Client: The target is transcription-repair coupling factor from Chitinophagaceae: MELKNSFVHHVYFWLKNPESKEDLQKLVEGLQVLSVVKEIKAFHIGKPAPTNREVIDSSYAVSWLNVFETEEDERIYQSHPLHLKFIADYSMLWQKVIVYDSLQF

The starting minibinder is: QLISEAEFASRYDAIDSRINEIKRNILSITAEELQRLADELLEGVGRLRRRRLSEAQREAVDTLEMRIRILEMAAGRKEAGASAQEVLILFI

Co-folded model of the target and the binder:
Amino acid sequence: MELKNSFVHHVYFWLKNPESKEDLQKLVEGLQVLSVVKEIKAFHIGKPAPTNREVIDSSYAVSWLNVFETEEDERIYQSHPLHLKFIADYSMLWQKVIVYDSLQF
Amino acid sequence: QLISEAEFASRYDAIDSRINEIKRNILSITAEELQRLADELLEGVGRLRRRRLSEAQREAVDTLEMRIRILEMAAGRKEAGASAQEVLILFI
Repeated sequence: MELKNSFVHHVYFWLKNPESKEDLQKLVEGLQVLSVVKEIKAFHIGKPAPTNREVIDSSYAVSWLNVFETEEDERIYQSHPLHLKFIADYSMLWQKVIVYDSLQF
Repeated sequence: QLISEAEFASRYDAIDSRINEIKRNILSITAEELQRLADELLEGVGRLRRRRLSEAQREAVDTLEMRIRILEMAAGRKEAGASAQEVLILFI
């Protein structure tokens, strides 16, 4: 089934301490709380899959995929108290982030 | 007395617009200037909080304050010598 009239917000996190299972668990728990934001139509919290072709970047710790119905819903999410609290409480865990925002053709 | 919707919207929009302007220029602002701007914005939030606000208005003001606290986190990272990337990752 095709996602129609959607805004996809996809975030990849790299941890400051990539060997810390405690830090990984904290980030995932923070994202689980964040996932209740009603504007999020669908989400996925993932780890690198066990695939290793040359085009695959598996160096990240966590993949955070979000689907919004509209760009405005993503803007509401950006200012949402739960999102701001997530940043405040968890941002010391990550060293690098890559964000891909995309619209349906 | 309860603040009018129009006065609240005007004051809220001024703070909101200023936060967004600072975010757009976050890398060019020094740590000291960013902290000074955050302090100024918190004073504006404080003036709004001293007004008689509805529950929805109080929640909106609380959200403005949280956004300003994230600007303070950015100022702290800049003061500590953080890279541009380390600052920008506060705004995901």

Consultant: All structures and binding effects here are predictions from modelled interfaces, not measurements.

Client: Would I70P+I92V tighten or loosen the binder's grip on the target?

Consultant: Loosen it, the predictions say. Binder I70, in helix 3, rests against target L84 and I87. The binder's terminal I92 nestles among target F13, I87, W94 and V97, with backbone hydrogen bonds to H9 and Q78. The variant has no reliable placement, but proline may disrupt the helix while valine supplies less hydrophobic bulk.

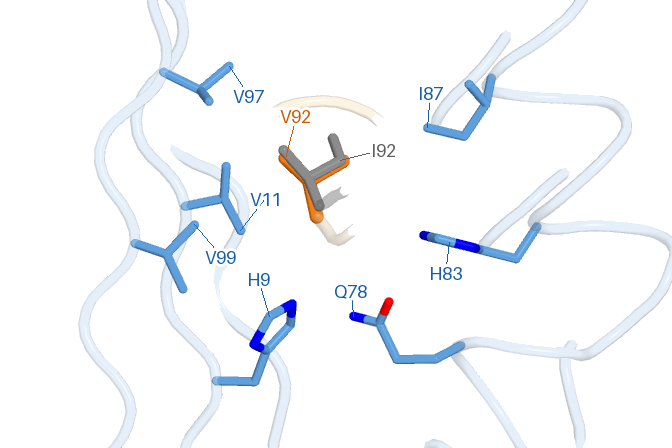
Binder I92V near target H9, Q78, I87 and V97, with the old side chain gray, the new orange and target residues blue. Each close-up shows one of several predicted models, with close polar atoms joined by dashes; the discussion ignores those that don't recur across predictions.

Client: Does I70M weaken or strengthen the grip?

Consultant: It is predicted to weaken it. How this variant sits is uncertain, but flexible methionine may fit target L84 and I87 less snugly than branched isoleucine.

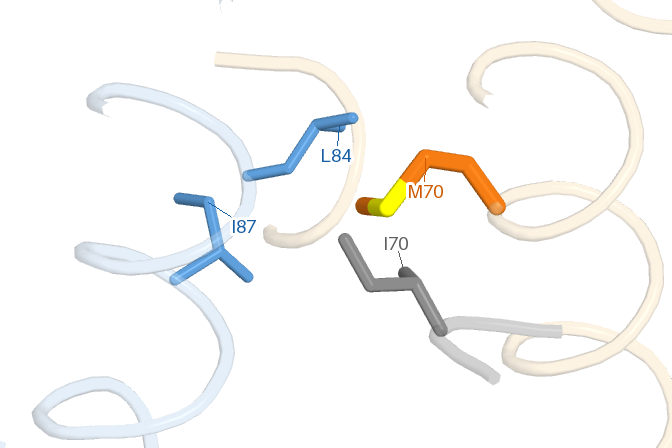
Binder I70M beside target L84 and I87.

Client: Would L90S+I92S be preferred over the working design, still our starting sequence?

Consultant: No, the working design should bind better. Binder L90, in helix 4, only grazes target I87 and S91, whereas I92 has substantial hydrophobic contacts. Small, polar serines probably sacrifice that packing, though their placement is unresolved.

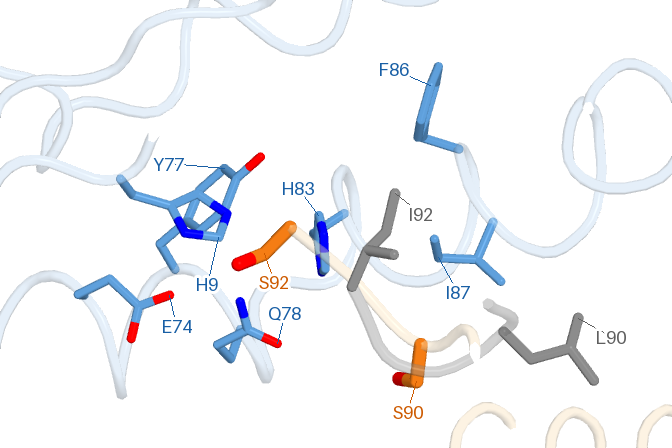
Binder L90S+I92S, overlaid on the earlier pose, near target H9, Q78, F86 and I87.

Client: Would Q85M tighten or loosen the hold?

Consultant: Neither, likely; predicted binding is similar, so Q85 stays. This helix 4 glutamine hydrogen-bonds to the backbone of target V97. Methionine's side chain cannot replace that bond, suggesting it matters little, although the new contacts are uncertain.

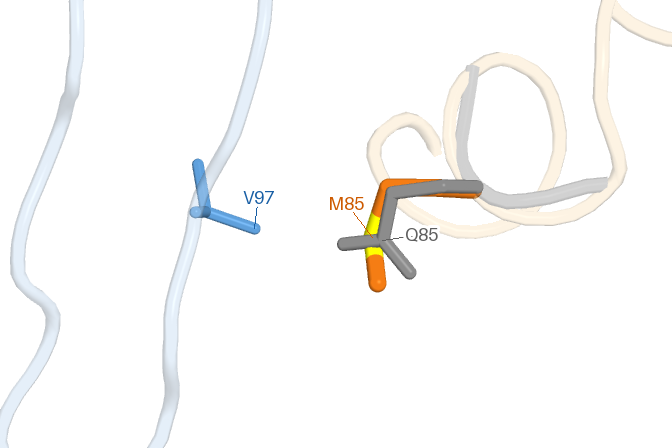
Binder Q85M beside target V97.

Client: Does M73E+I92D weaken or strengthen binding?

Consultant: It weakens it in the model. Binder M73, in helix 3, leans against target A88, and I92 occupies a hydrophobic patch. No dependable pose emerges, but burying a negative charge at either site could be costly.

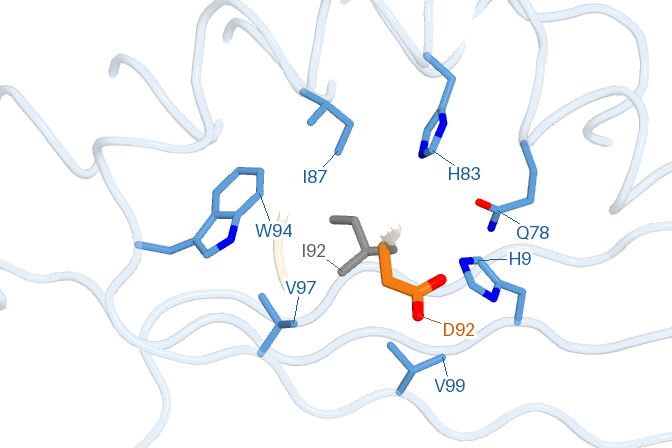
Binder I92D near target H9, I87, W94 and V97.

Client: Would M66L+Q85E be preferred over the working design?

Consultant: Yes, it is predicted to bind better and becomes the working design. In helix 3, M66 contacts target P81, L84 and K85, while leucine concentrates on L84. Binder E85 gives up the bond to target V97 and brushes K96. Leucine's fit or glutamate's attraction to lysine could help, but neither mutation is isolated.

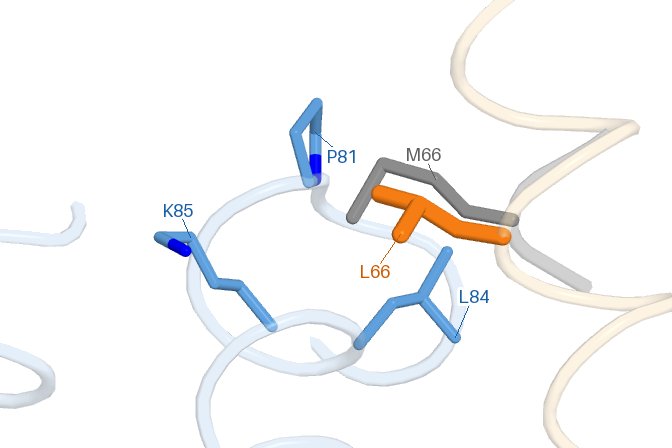
Binder M66L beside target P81, L84 and K85.

Client: Would I70V+E86D tighten or loosen the grip?

Consultant: Loosen it greatly, by prediction. Binder I70 meets target L84 and I87, while E86, in helix 4, skims target Q95. Both mutations shorten a side chain and may leave gaps, though there is no trustworthy pose to confirm that.

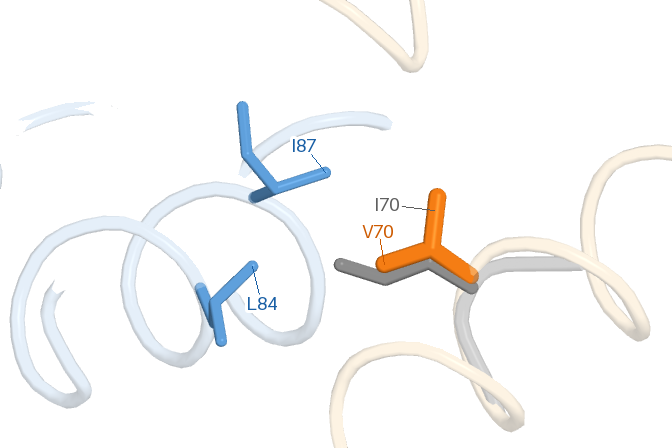
Binder I70V, overlaid on the earlier pose, beside target L84 and I87.

Client: Does I70M+L90W weaken or strengthen the hold?

Consultant: It sharply weakens the predicted hold, leaving the placement unclear. I70M is already unfavorable alone in the starting sequence. Bulky tryptophan might add crowding near target I87 and S91, which binder L90 only brushes.

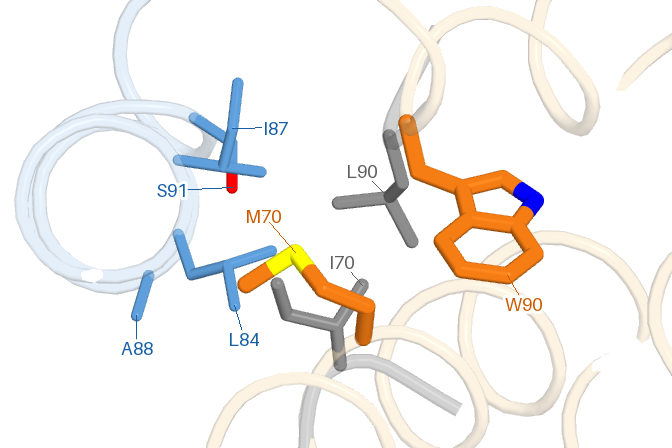
Binder I70M+L90W near target L84, I87, A88 and S91.

Client: Would L90M be preferred over the working design?

Consultant: No, neither is expected to bind better, so L90 stays. Methionine makes the same glancing contact with target I87 and S91, suggesting that this peripheral position accepts either similarly sized hydrophobic residue.

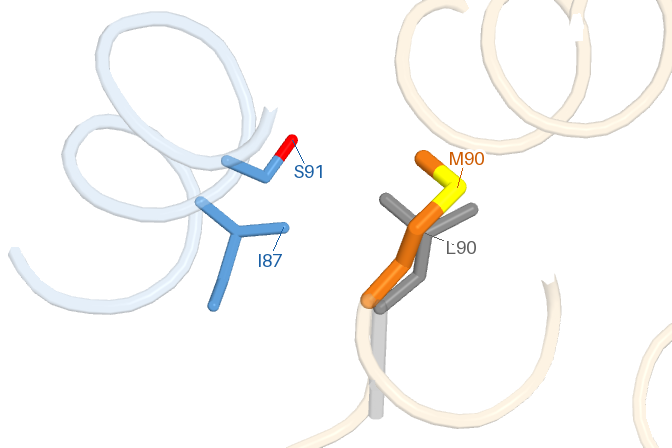
Binder L90M beside target I87 and S91.

Client: Would E85M+I92V tighten or loosen the grip?

Consultant: Loosen it considerably, according to the model. Methionine removes the negative charge near target K96, and valine may underfill the space among target F13, I87, W94 and V97. With the pose unsettled, either explanation remains tentative.

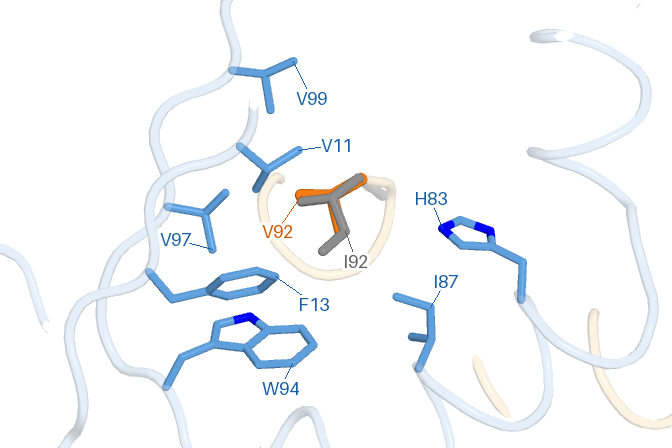
Binder I92V among target F13, I87, W94 and V97.

Client: Does I92L alone weaken or strengthen binding?

Consultant: It weakens predicted binding. Leucine matches isoleucine in size but branches farther from the backbone, so shape may matter around target F13 and W94. Its contacts here cannot be assigned reliably.

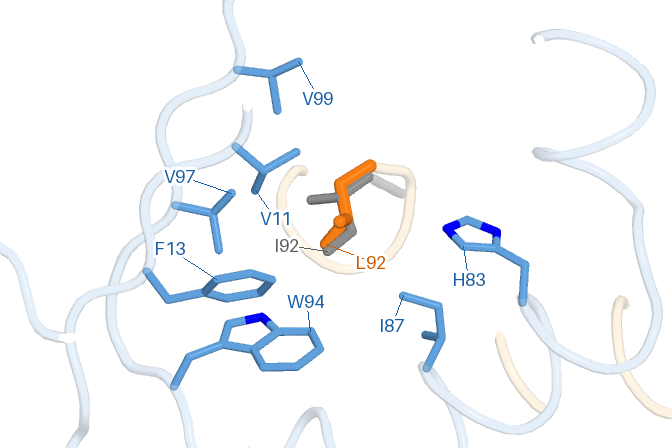
Binder I92L among target V11, F13, I87 and W94.

Client: Would I89A be preferred over the working design?

Consultant: Yes, it is predicted to bind far better, and it carries forward. In helix 4, I89 lies against target W94, Q95 and V97. Alanine sheds that packing but keeps the backbone hydrogen bond to W94. Meanwhile, binder E85 settles against target K96, and binder I92 gains target F86. The smaller side chain may let its neighbors seat more closely.

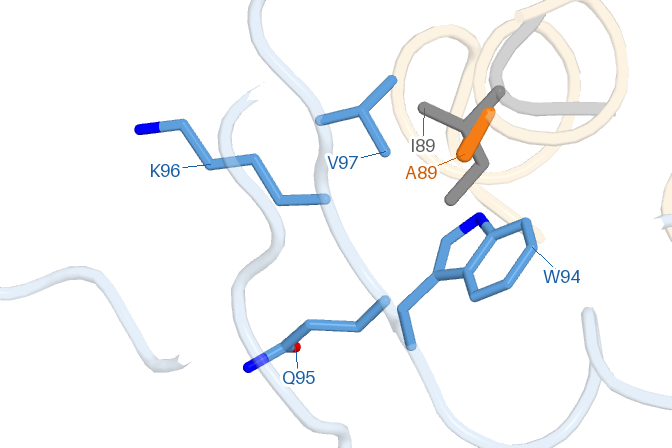
Binder I89A beside target W94, Q95, K96 and V97.

Client: Would T63V+L66I tighten or loosen the hold?

Consultant: Loosen it, the model suggests. In helix 3, T63 skims target S79, P81 and L84, and valine makes firmer contact with P81. However, binder L66 now reaches both target L84 and K85, whereas isoleucine keeps only L84. That loss may outweigh the gain.

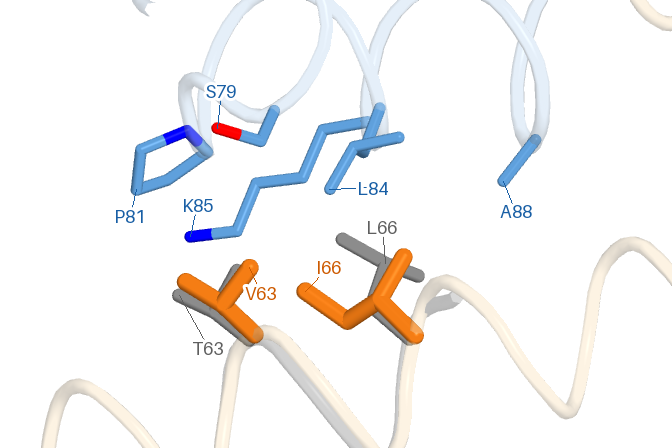
Binder T63V+L66I near target S79, P81, L84 and K85.

Client: Does L66G+R77E weaken or strengthen the grip?

Consultant: It greatly weakens the computed grip. Glycine scarcely reaches target L84 and may destabilize helix 3; binder I70 also loses L84. On the same helix, R77E removes a positive charge near target K16 but forfeits the hydrogen bond to target S91's backbone. New contacts from binder T63 to target S79 and binder A89 to target V97 apparently cannot compensate.

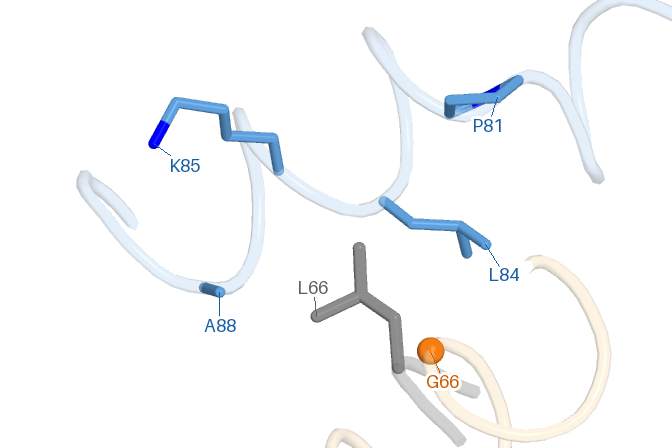
Binder L66G near target P81, L84, K85 and A88.

Client: Would A89Y+I92L be preferred over the working design?

Consultant: No, the working design is expected to bind better. Tyrosine keeps the backbone bond to target W94 and lies along Q95, K96 and V97, but binder E85 loses its packing against K96. Binder L92 gains target V11 while losing F86, I87 and V97. Bulk at binder position 89 may again hinder seating, though I92L could also contribute.

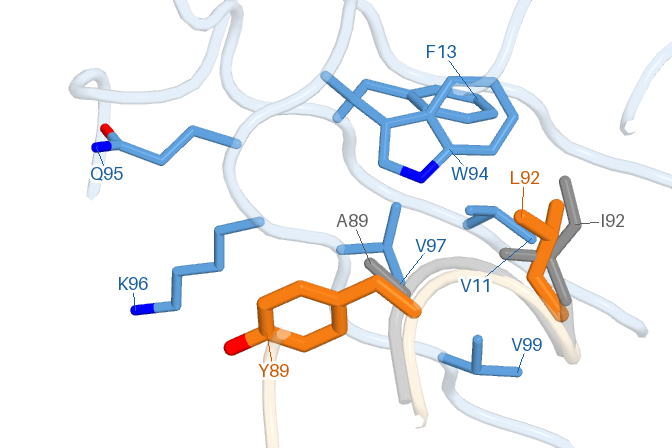
Binder A89Y+I92L near target V11, F13, W94 and K96.

Client: Would R67A+I92L tighten or loosen the grip?

Consultant: Tighten it greatly, by prediction, making this the working design. In helix 3, alanine retains arginine's contact with target L84. Binder L92 keeps target F13, I87 and W94, trades F86 and V97 for V11, and forms backbone bonds to Q78 and H83 rather than Q78 and H9. Binder T63 gains packing with target P81, and binder A89 with target K96.

Trimming arginine may allow a seating that suits leucine. Since I92L alone is unfavorable in an earlier design, context seems important, but no design isolates R67A.

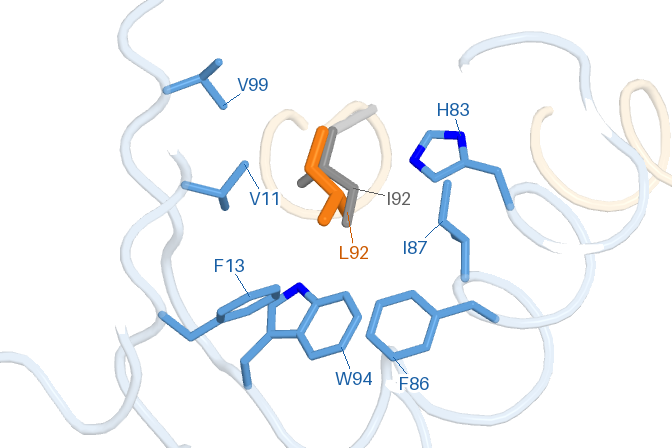
Binder I92L among target V11, F13, H83, I87 and W94.

Client: Does A67I+L92S weaken or strengthen binding?

Consultant: It should weaken it severely. No convincing pose emerges, but serine probably cannot replace leucine against target V11, F13, I87 and W94, and isoleucine might crowd target L84.

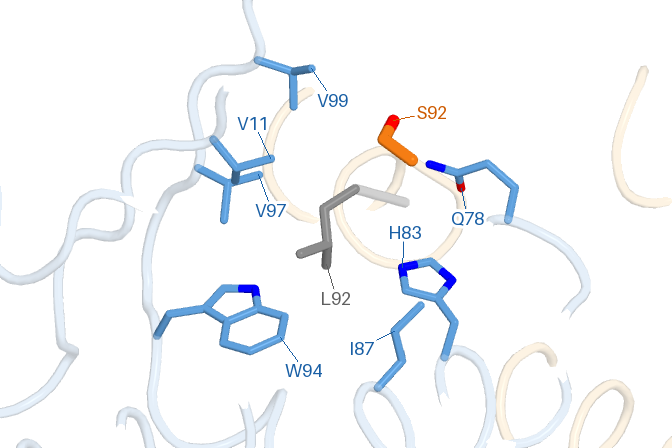
Binder L92S near target V11, Q78, H83, I87 and W94.

Client: Would M73A be preferred over the working design?

Consultant: No, the working design has better predicted binding. Binder M73 reaches target A88, whereas alanine makes no lasting target contact. This position appears to need the longer side chain.

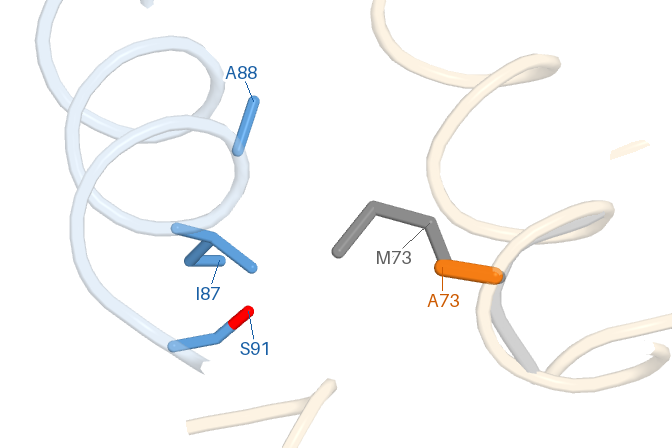
Binder M73A near target I87, A88 and S91.

Client: Which design is best overall?

Consultant: The one carrying M66L+R67A+Q85E+I89A+I92L. It has a confidently modelled interface and is predicted to bind far better than the start: QLISEAEFASRYDAIDSRINEIKRNILSITAEELQRLADELLEGVGRLRRRRLSEAQREAVDTLELAIRILEMAAGRKEAGASAEEVLALFL

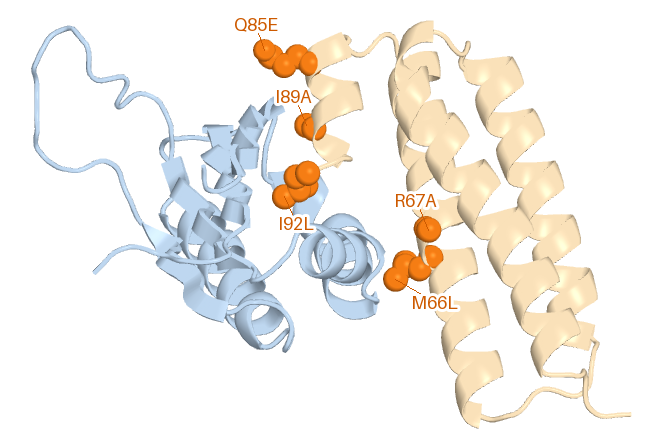
The final complex, with the target pale blue, the binder pale orange and side chains that differ from the start as orange spheres.

Client: What does this target want from a binder?

Consultant: The predictions favor a hydrophobic face on binder helix 3, with leucine at 66, isoleucine at 70 and methionine at 73 covering target L84, K85, I87 and A88. Binder T63 meets target P81 at one end, and binder R77 hydrogen-bonds to target S91 at the other.

In helix 4, they favor a small alanine at 89, which preserves the backbone bond to target W94 and may help binder E85 form its salt bridge with target K96. Binder position 92 suits a full-sized branched hydrophobic residue against target F13, I87 and W94: isoleucine, or leucine when paired with alanine at binder 67.

They discourage proline, methionine or valine at binder 70, shortening 73, and small or charged residues at 92. Designs with glycine at 66, glutamate at 77 or large aromatics at 89 or 90 also fare worse, though most of these warnings rest on paired mutations.